# Testing replacements in an antibody Fv against a ubiquitin-like domain

The target is a eukaryotic ubiquitin-like domain-containing protein: EVEYLNIRTVTQHGSEIFFKLKITTPFQKLMHAYCSRQGVSLSAVRFIFDGTDINETQTPAQLDMEDGDVIHVEVRQ

The starting Fv, with each chain numbered sequentially: VH: QVQLVQSGAEVKKPGASVKVSCKAFGYGSTLKTIHWVRQAPGQGLEWVGWIAGRHGYANYAQKFQGRVTMTRDTSISTAYMELSRLRSDDTAVYYCARLNISILALGIWGQGTMVTVSS VL: DIQMTQSPSSVSASVGDRVTIACRASESISSYLNWYQQRPGKAPQLLIYAASKLHSGVPSRFSGSGSGTDFTLTINSLQPEDFATYYCQQNYGQSWTFGGGTKLEIK

Predicted complex (target, then binder):
Amino acid sequence: EVEYLNIRTVTQHGSEIFFKLKITTPFQKLMHAYCSRQGVSLSAVRFIFDGTDINETQTPAQLDMEDGDVIHVEVRQ
Amino acid sequence: QVQLVQSGAEVKKPGASVKVSCKAFGYGSTLKTIHWVRQAPGQGLEWVGWIAGRHGYANYAQKFQGRVTMTRDTSISTAYMELSRLRSDDTAVYYCARLNISILALGIWGQGTMVTVSS
Amino acid sequence: DIQMTQSPSSVSASVGDRVTIACRASESISSYLNWYQQRPGKAPQLLIYAASKLHSGVPSRFSGSGSGTDFTLTINSLQPEDFATYYCQQNYGQSWTFGGGTKLEIK
């Protein structure tokens, strides 16, 4: 029931931060942890999977993510 | 080009169960997240839930919790929705739809399966 | 669950008219709103995603706008094929919900 994935967050500069998430855990946890570590507000960045913005309430299971999948993090204009 | 083909119409009595299938065809037809949406005659669309194709994890609308079970068989690229303890207000067309993760929307829909519940 | 309220429930219009359909969410959903078209006897088809982005192959006479709780679908210069029922749908929460639909009728 409880599958974990290692999810890579990758910036435009190529920096990577890894997060281990249950497939049922909303992305809120990853997004807040990312922003806390990087000293940025959630409103200042976009989280992108497979070309589209993802939101805090969605889960890896909902997006059918695989272990090692990449979420791109981009600074908002 | 993925297509979703659903099983045929069903007529059931109250108290019975129905299991509707949704098979994906086409190049790259690996089963992805499938949503189920129903529509009673003359009524609007009602979301039933989704199942992750690879993981098999499912999430159901609260209204159906305890009566609906979604499963899948990845070897034949098929998702299933089973609704138990049927009653007359479960009469509806049941659609499956594939999540397009690049746009977070339901871009490909099955043809629908009419389920009629009558005494 | 996030409730989606559409208005009007039906609208009569002529070919060439401009029609606006409203959709209101019970709480903020940012721009996580999709619009679908359903012609009689057919499965729904996606029109607009992310509140304002046209799905591939959708004519430019369709446009979406709004964010937060208030959203609109606008159809400029109605064509005969546009007479259908339109549904908004939020994909912000874990339970996705549809509006009640707006039936667009000729005349």

Every structure and binding outcome here comes from computational prediction, not from measurement.

## Heavy I101→V

With heavy I101→V, binding is expected to stay about level with the template, meaning the best design so far. In CDR-H3, the isoleucine rests against target F49, D50 and L63. Valine, one carbon smaller, keeps the hydrophobic partners but no longer reaches target D50, while light Y92 gains a hydrogen bond to target E56. A smaller branched side chain seems sufficient but offers no advantage, so I101 stays.

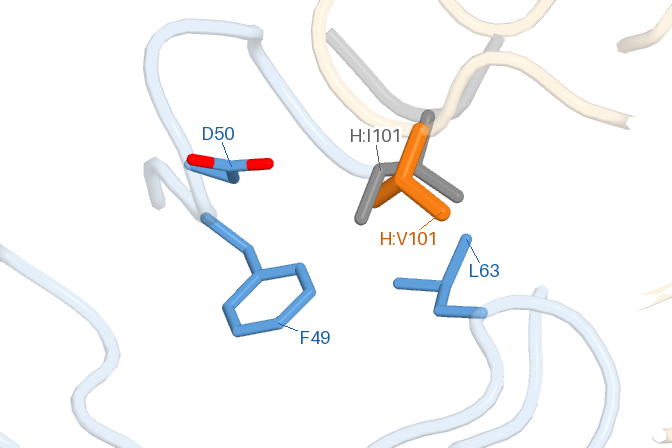
Heavy I101→V, with the old side chain in gray, the new one in orange, and target F49, D50 and L63 in blue. The close-ups each come from a single predicted structure, whose polar contacts are dashed; a bond that most other predictions lack is treated as absent in the text.

## Heavy I101→P

Modelling heavy I101→P against the target places it below the template. The mutant cannot be positioned reliably, so the fate of the contacts with target F49, D50 and L63 is unknown. Proline restricts the backbone and removes its amide hydrogen, which may disturb a loop shape that isoleucine and valine both allow.

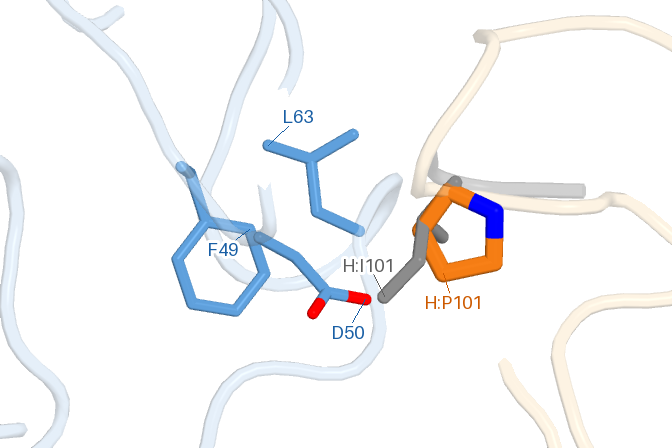
Heavy I101→P beside target F49, D50 and L63.

## Light G93→A

If the binder acquires light G93→A, the complex is predicted to be less stable. This CDR-L3 glycine only grazes target T57 and Q62, and the alanine mutant yields no trustworthy binding geometry. There may be little room for a methyl group, or the loop may need backbone angles that favor glycine.

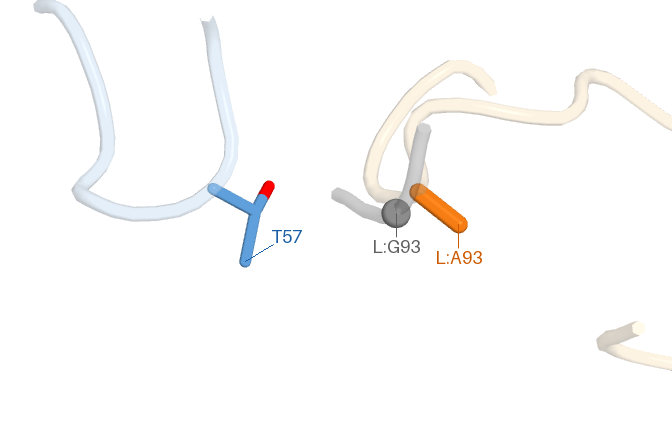
Light G93→A near target T57.

## Heavy H55→Y

Mutant heavy H55→Y shows a predicted gain in affinity. The CDR-H2 histidine lies against target I23 and D64 and hydrogen-bonds to target E3 and the M65 backbone. Tyrosine keeps that backbone bond and settles against target I23, A61 and M65, suggesting that its larger ring suits this nonpolar patch.

Elsewhere, heavy R54 gains a salt bridge to target D64, light Y32 a hydrogen bond to the target D53 backbone, and the light G93 backbone a bond to target Q62. Heavy Y57 loses touch with target A61. This mutant becomes the template.

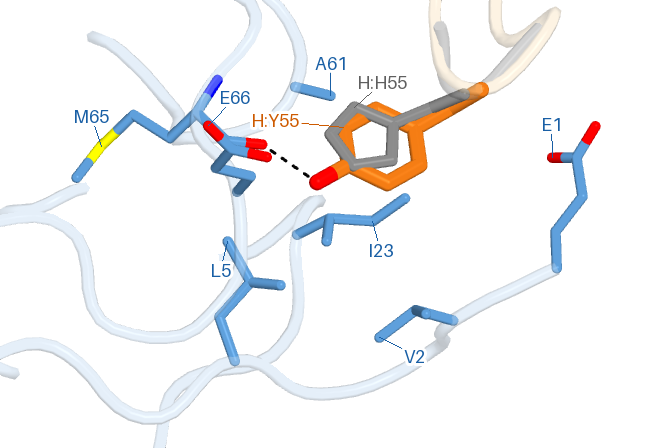
Heavy H55→Y among target residues including I23, A61 and M65.

## Light G93→H

The model estimates that light G93→H diminishes binding. In the current template, the glycine backbone hydrogen-bonds to target T57 and Q62, whereas histidine merely brushes T57. Light Q94 also loses contact with target Q62, and heavy R54 loses its bond to the target D64 backbone. Together with the alanine result, this suggests that the loop fits best without a side chain here.

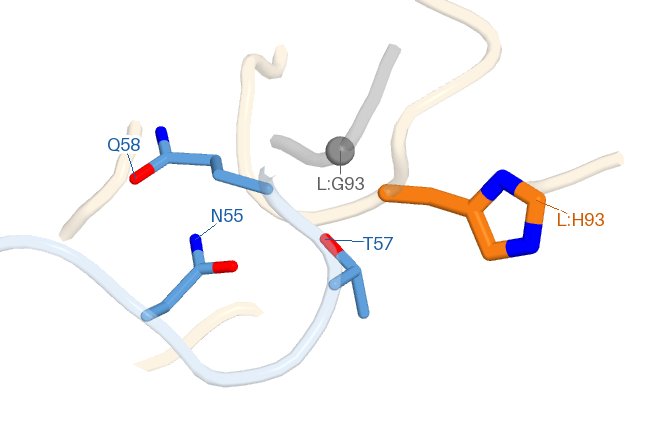
Light G93→H with target N55, T57 and Q58.

## Heavy L104→V

Once heavy L104→V is introduced, binding is expected to fall sharply relative to the template. The CDR-H3 leucine leans on target T52, and no dependable arrangement of the complex emerges for valine. Being shorter and branched closer to the backbone, valine might fail to reach the target or to support the loop, but the contacts cannot settle why the loss is so large.

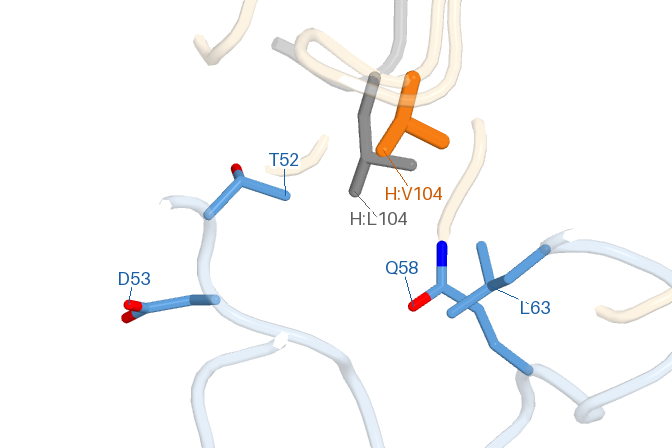
Heavy L104→V with target T52, D53, Q58 and L63.

## Heavy S102→K

The prediction for heavy S102→K puts it below the template. In CDR-H3, the serine hydrogen-bonds to target D50. Lysine touches that aspartate but forms no salt bridge, despite its opposite charge. Heavy R54 also loses hydrogen bonds to target D64, and heavy Y55 its packing against target M65. A short, well-placed hydroxyl appears more useful than a long, flexible cation.

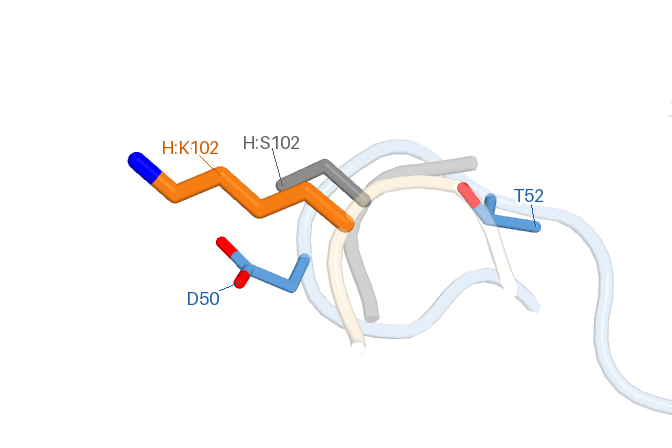
Heavy S102→K beside target D50 and T52.

## Heavy I101→R

Assuming the binder takes on heavy I101→R, the modelled complex is less stable. Arginine still meets target F49, and it adds salt bridges to target D50 and D69 and a hydrogen bond to the D64 backbone. However, isoleucine's contact with target L63 disappears. Heavy R54 loses its salt bridge to target D64 and its bond to that residue's backbone, and heavy Y55 no longer nestles against target M65. The new charge pairs probably cannot repay the lost nonpolar fit and the disturbance to CDR-H2.

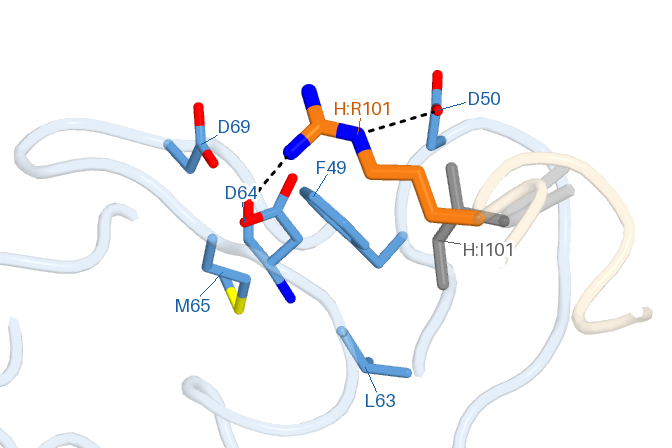
Heavy I101→R with target F49, D50, L63, D64, M65 and D69.

## Light Y32→F

For mutant light Y32→F, the computed result is a gain in affinity. The CDR-L1 tyrosine touches target N55 and hydrogen-bonds to the target D53 backbone. Phenylalanine lacks the hydroxyl and instead lies along target D53, I54 and N55, while the heavy R54 backbone loses a bond to target D64. A buried hydroxyl must shed water, so removing it may spare that cost and let the ring seat better. The replacement joins heavy Y55 in the template.

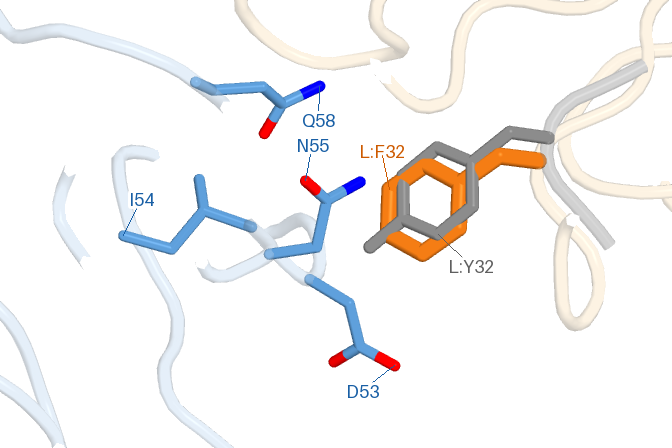
Light Y32→F alongside target D53, I54, N55 and Q58.

## Heavy T33→V

By the model's estimate, heavy T33→V boosts binding. The CDR-H1 threonine hydrogen-bonds to the backbone of target Q62. Valine has nearly the same shape, with a methyl in place of the hydroxyl, and sits against target D64 instead. Nonpolar packing seems to be worth more here than the hydrogen bond. V33 is carried forward in the template.

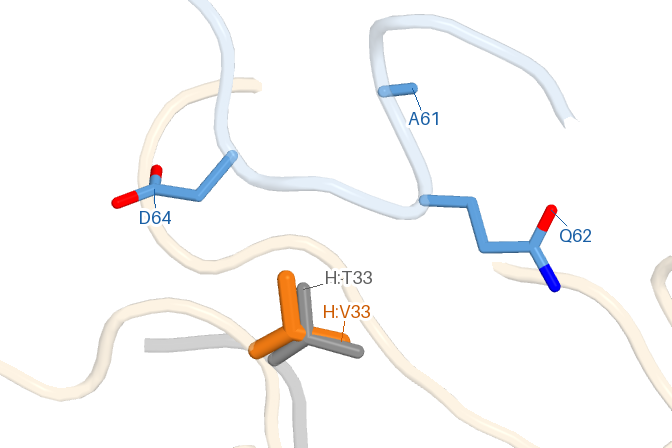
Heavy T33→V near target A61, Q62 and D64.

## Heavy Y55→I

With heavy Y55→I in place, binding is expected to drop far below that of the template. The tyrosine now spans target E3, I23 and A61 and bonds to the M65 backbone, but isoleucine retains only the I23 contact. Heavy R54 trades its salt bridges with target D64 and E66 for one with E3 and a bond to the M65 backbone, and heavy A52 loses contact with target A61. Hydrophobicity alone looks insufficient, since histidine and tyrosine both offer a flat ring and a polar group.

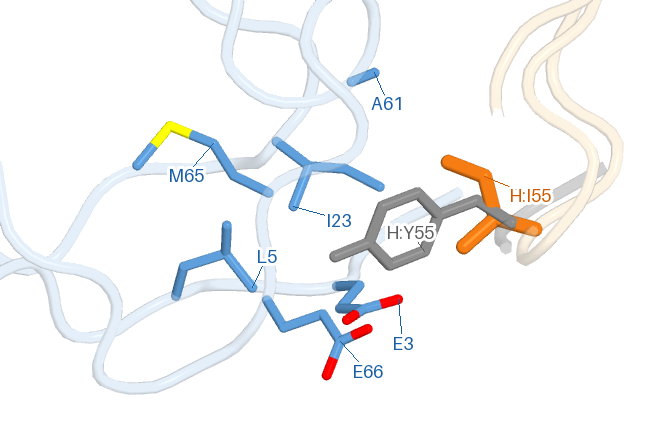
Heavy Y55→I among target residues including E3, I23, A61 and M65.

## Light Y92→R

Evaluating light Y92→R places its predicted binding far below the template's. This CDR-L3 tyrosine covers target N55 and T57 while its backbone hydrogen-bonds to both. Arginine loses the packing against target T57 and the backbone bond to target N55. The broad, rigid ring may help hold the loop against the target in a way that a flexible chain cannot.

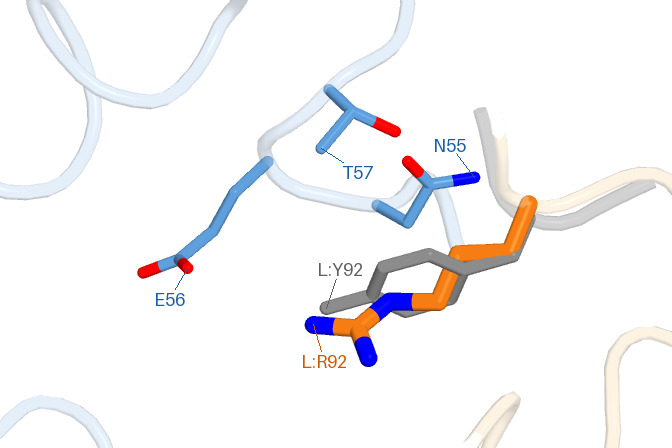
Light Y92→R beside target N55, E56 and T57.

## Heavy W50→D

Should the binder acquire heavy W50→D, a less stable complex is predicted. The CDR-H2 tryptophan presses against target A61 and Q62, whereas aspartate offers just a hydrogen bond to Q62. Light N91 shifts its backbone bond from target Q58 to N55, light Q94 takes over from light Y92 in packing against target T57, and heavy I101 loses target D50. A small charged group probably leaves bare much of the surface that the indole covers.

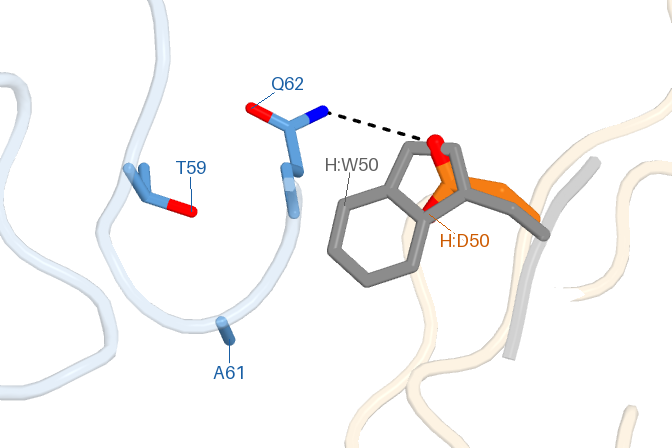
Heavy W50→D with target T59, A61 and Q62.

## Heavy V33→N

Mutant heavy V33→N brings a computed loss in affinity. Asparagine exchanges valine's contact with target D64 for hydrogen bonds to the backbone of target A61 and Q62, and heavy A52 no longer touches target A61. Threonine and asparagine both bond to the target backbone and both trail valine, which strengthens the case for a nonpolar side chain.

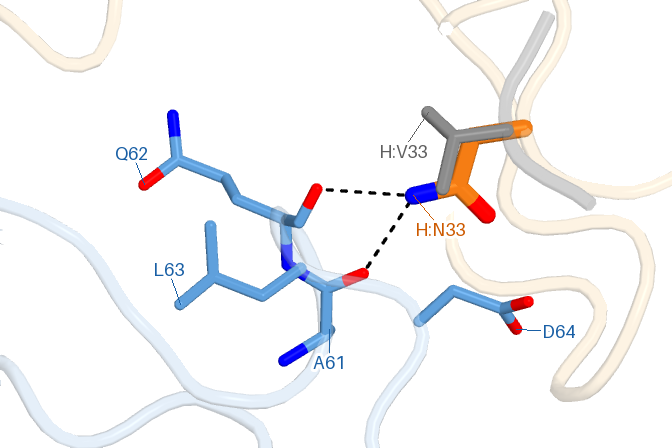
Heavy V33→N near target A61, Q62, L63 and D64.

## Light Y92→Q

The model indicates that light Y92→Q weakens binding. Glutamine preserves the backbone bonds to target N55 and T57 and replaces the ring's packing with side-chain hydrogen bonds to the same residues. Heavy V33 also gains contact with target Q62. As with arginine, the missing aromatic surface is the likely cost, and the intact backbone bonds may explain why this loss is milder.

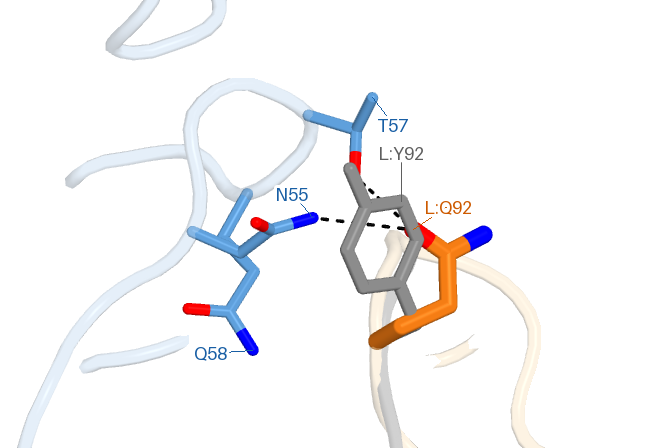
Light Y92→Q with target N55, T57 and Q58.

## Heavy L99→N

Once heavy L99→N is made, binding is expected to decrease relative to the template. Both residues at this CDR-H3 position make only glancing contact with target Q62, so direct contacts do not explain the result. Heavy I101 does lose its contact with target D50, hinting that leucine helps to position the loop.

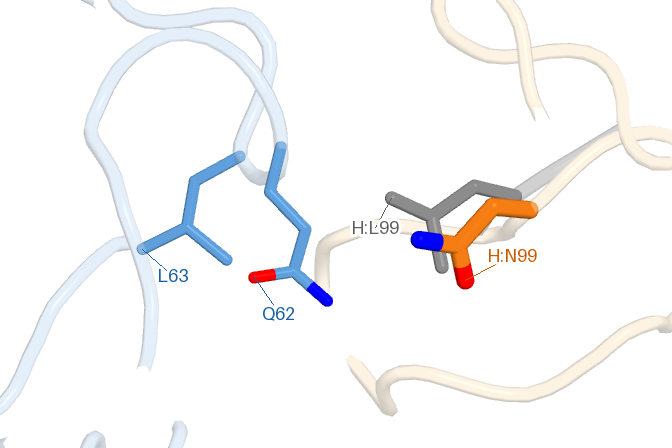
Heavy L99→N near target Q62 and L63.

## Heavy T33→V + heavy H55→Y + light Y32→F

The best design overall carries these three replacements. It is predicted to bind far better than the starting Fv, and its interface is modelled with confidence.

Its sequence: VH: QVQLVQSGAEVKKPGASVKVSCKAFGYGSTLKVIHWVRQAPGQGLEWVGWIAGRYGYANYAQKFQGRVTMTRDTSISTAYMELSRLRSDDTAVYYCARLNISILALGIWGQGTMVTVSS VL: DIQMTQSPSSVSASVGDRVTIACRASESISSFLNWYQQRPGKAPQLLIYAASKLHSGVPSRFSGSGSGTDFTLTINSLQPEDFATYYCQQNYGQSWTFGGGTKLEIK

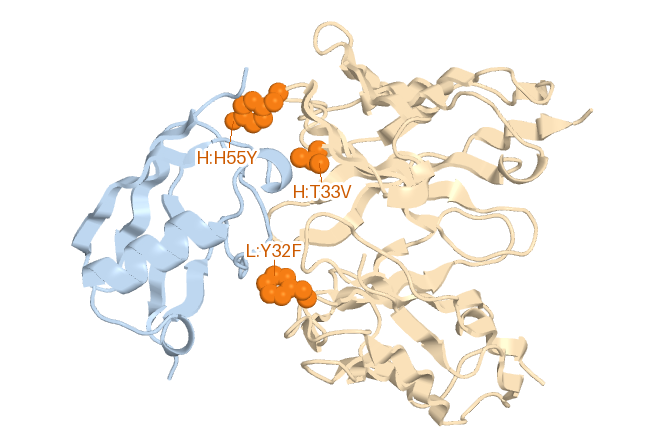
The whole final complex, with the target in pale blue, the binder in pale orange, and the side chains of heavy V33, heavy Y55 and light F32 as orange spheres.

## What this target wants from a binder

The predictions favor aromatic rings across the interface. Heavy 55 does best as tyrosine, covering target I23 and A61 while bonding to the M65 backbone. Heavy W50 covers target A61 and Q62, light F32 lies along target D53 to N55, and light Y92 rests on target N55 and T57.

Among the rings, the models prefer aliphatic side chains: valine at heavy 33, isoleucine or valine at heavy 101 against target F49 and L63, and leucine at heavy 99 and 104. They also favor a small hydrogen-bonding serine at heavy 102, facing target D50, and glycine at light 93. Heavy R54 pairs with target D64 and E66, although no mutant tests it directly.

The changes most to avoid, by prediction, are isoleucine at heavy 55, arginine at light 92 and valine at heavy 104. Proline at heavy 101 is also disfavored, as is positive charge at heavy 101 or 102, despite the acidic target residues nearby. At the positions tested, giving up close packing for extra hydrogen bonds or salt bridges lowers predicted affinity.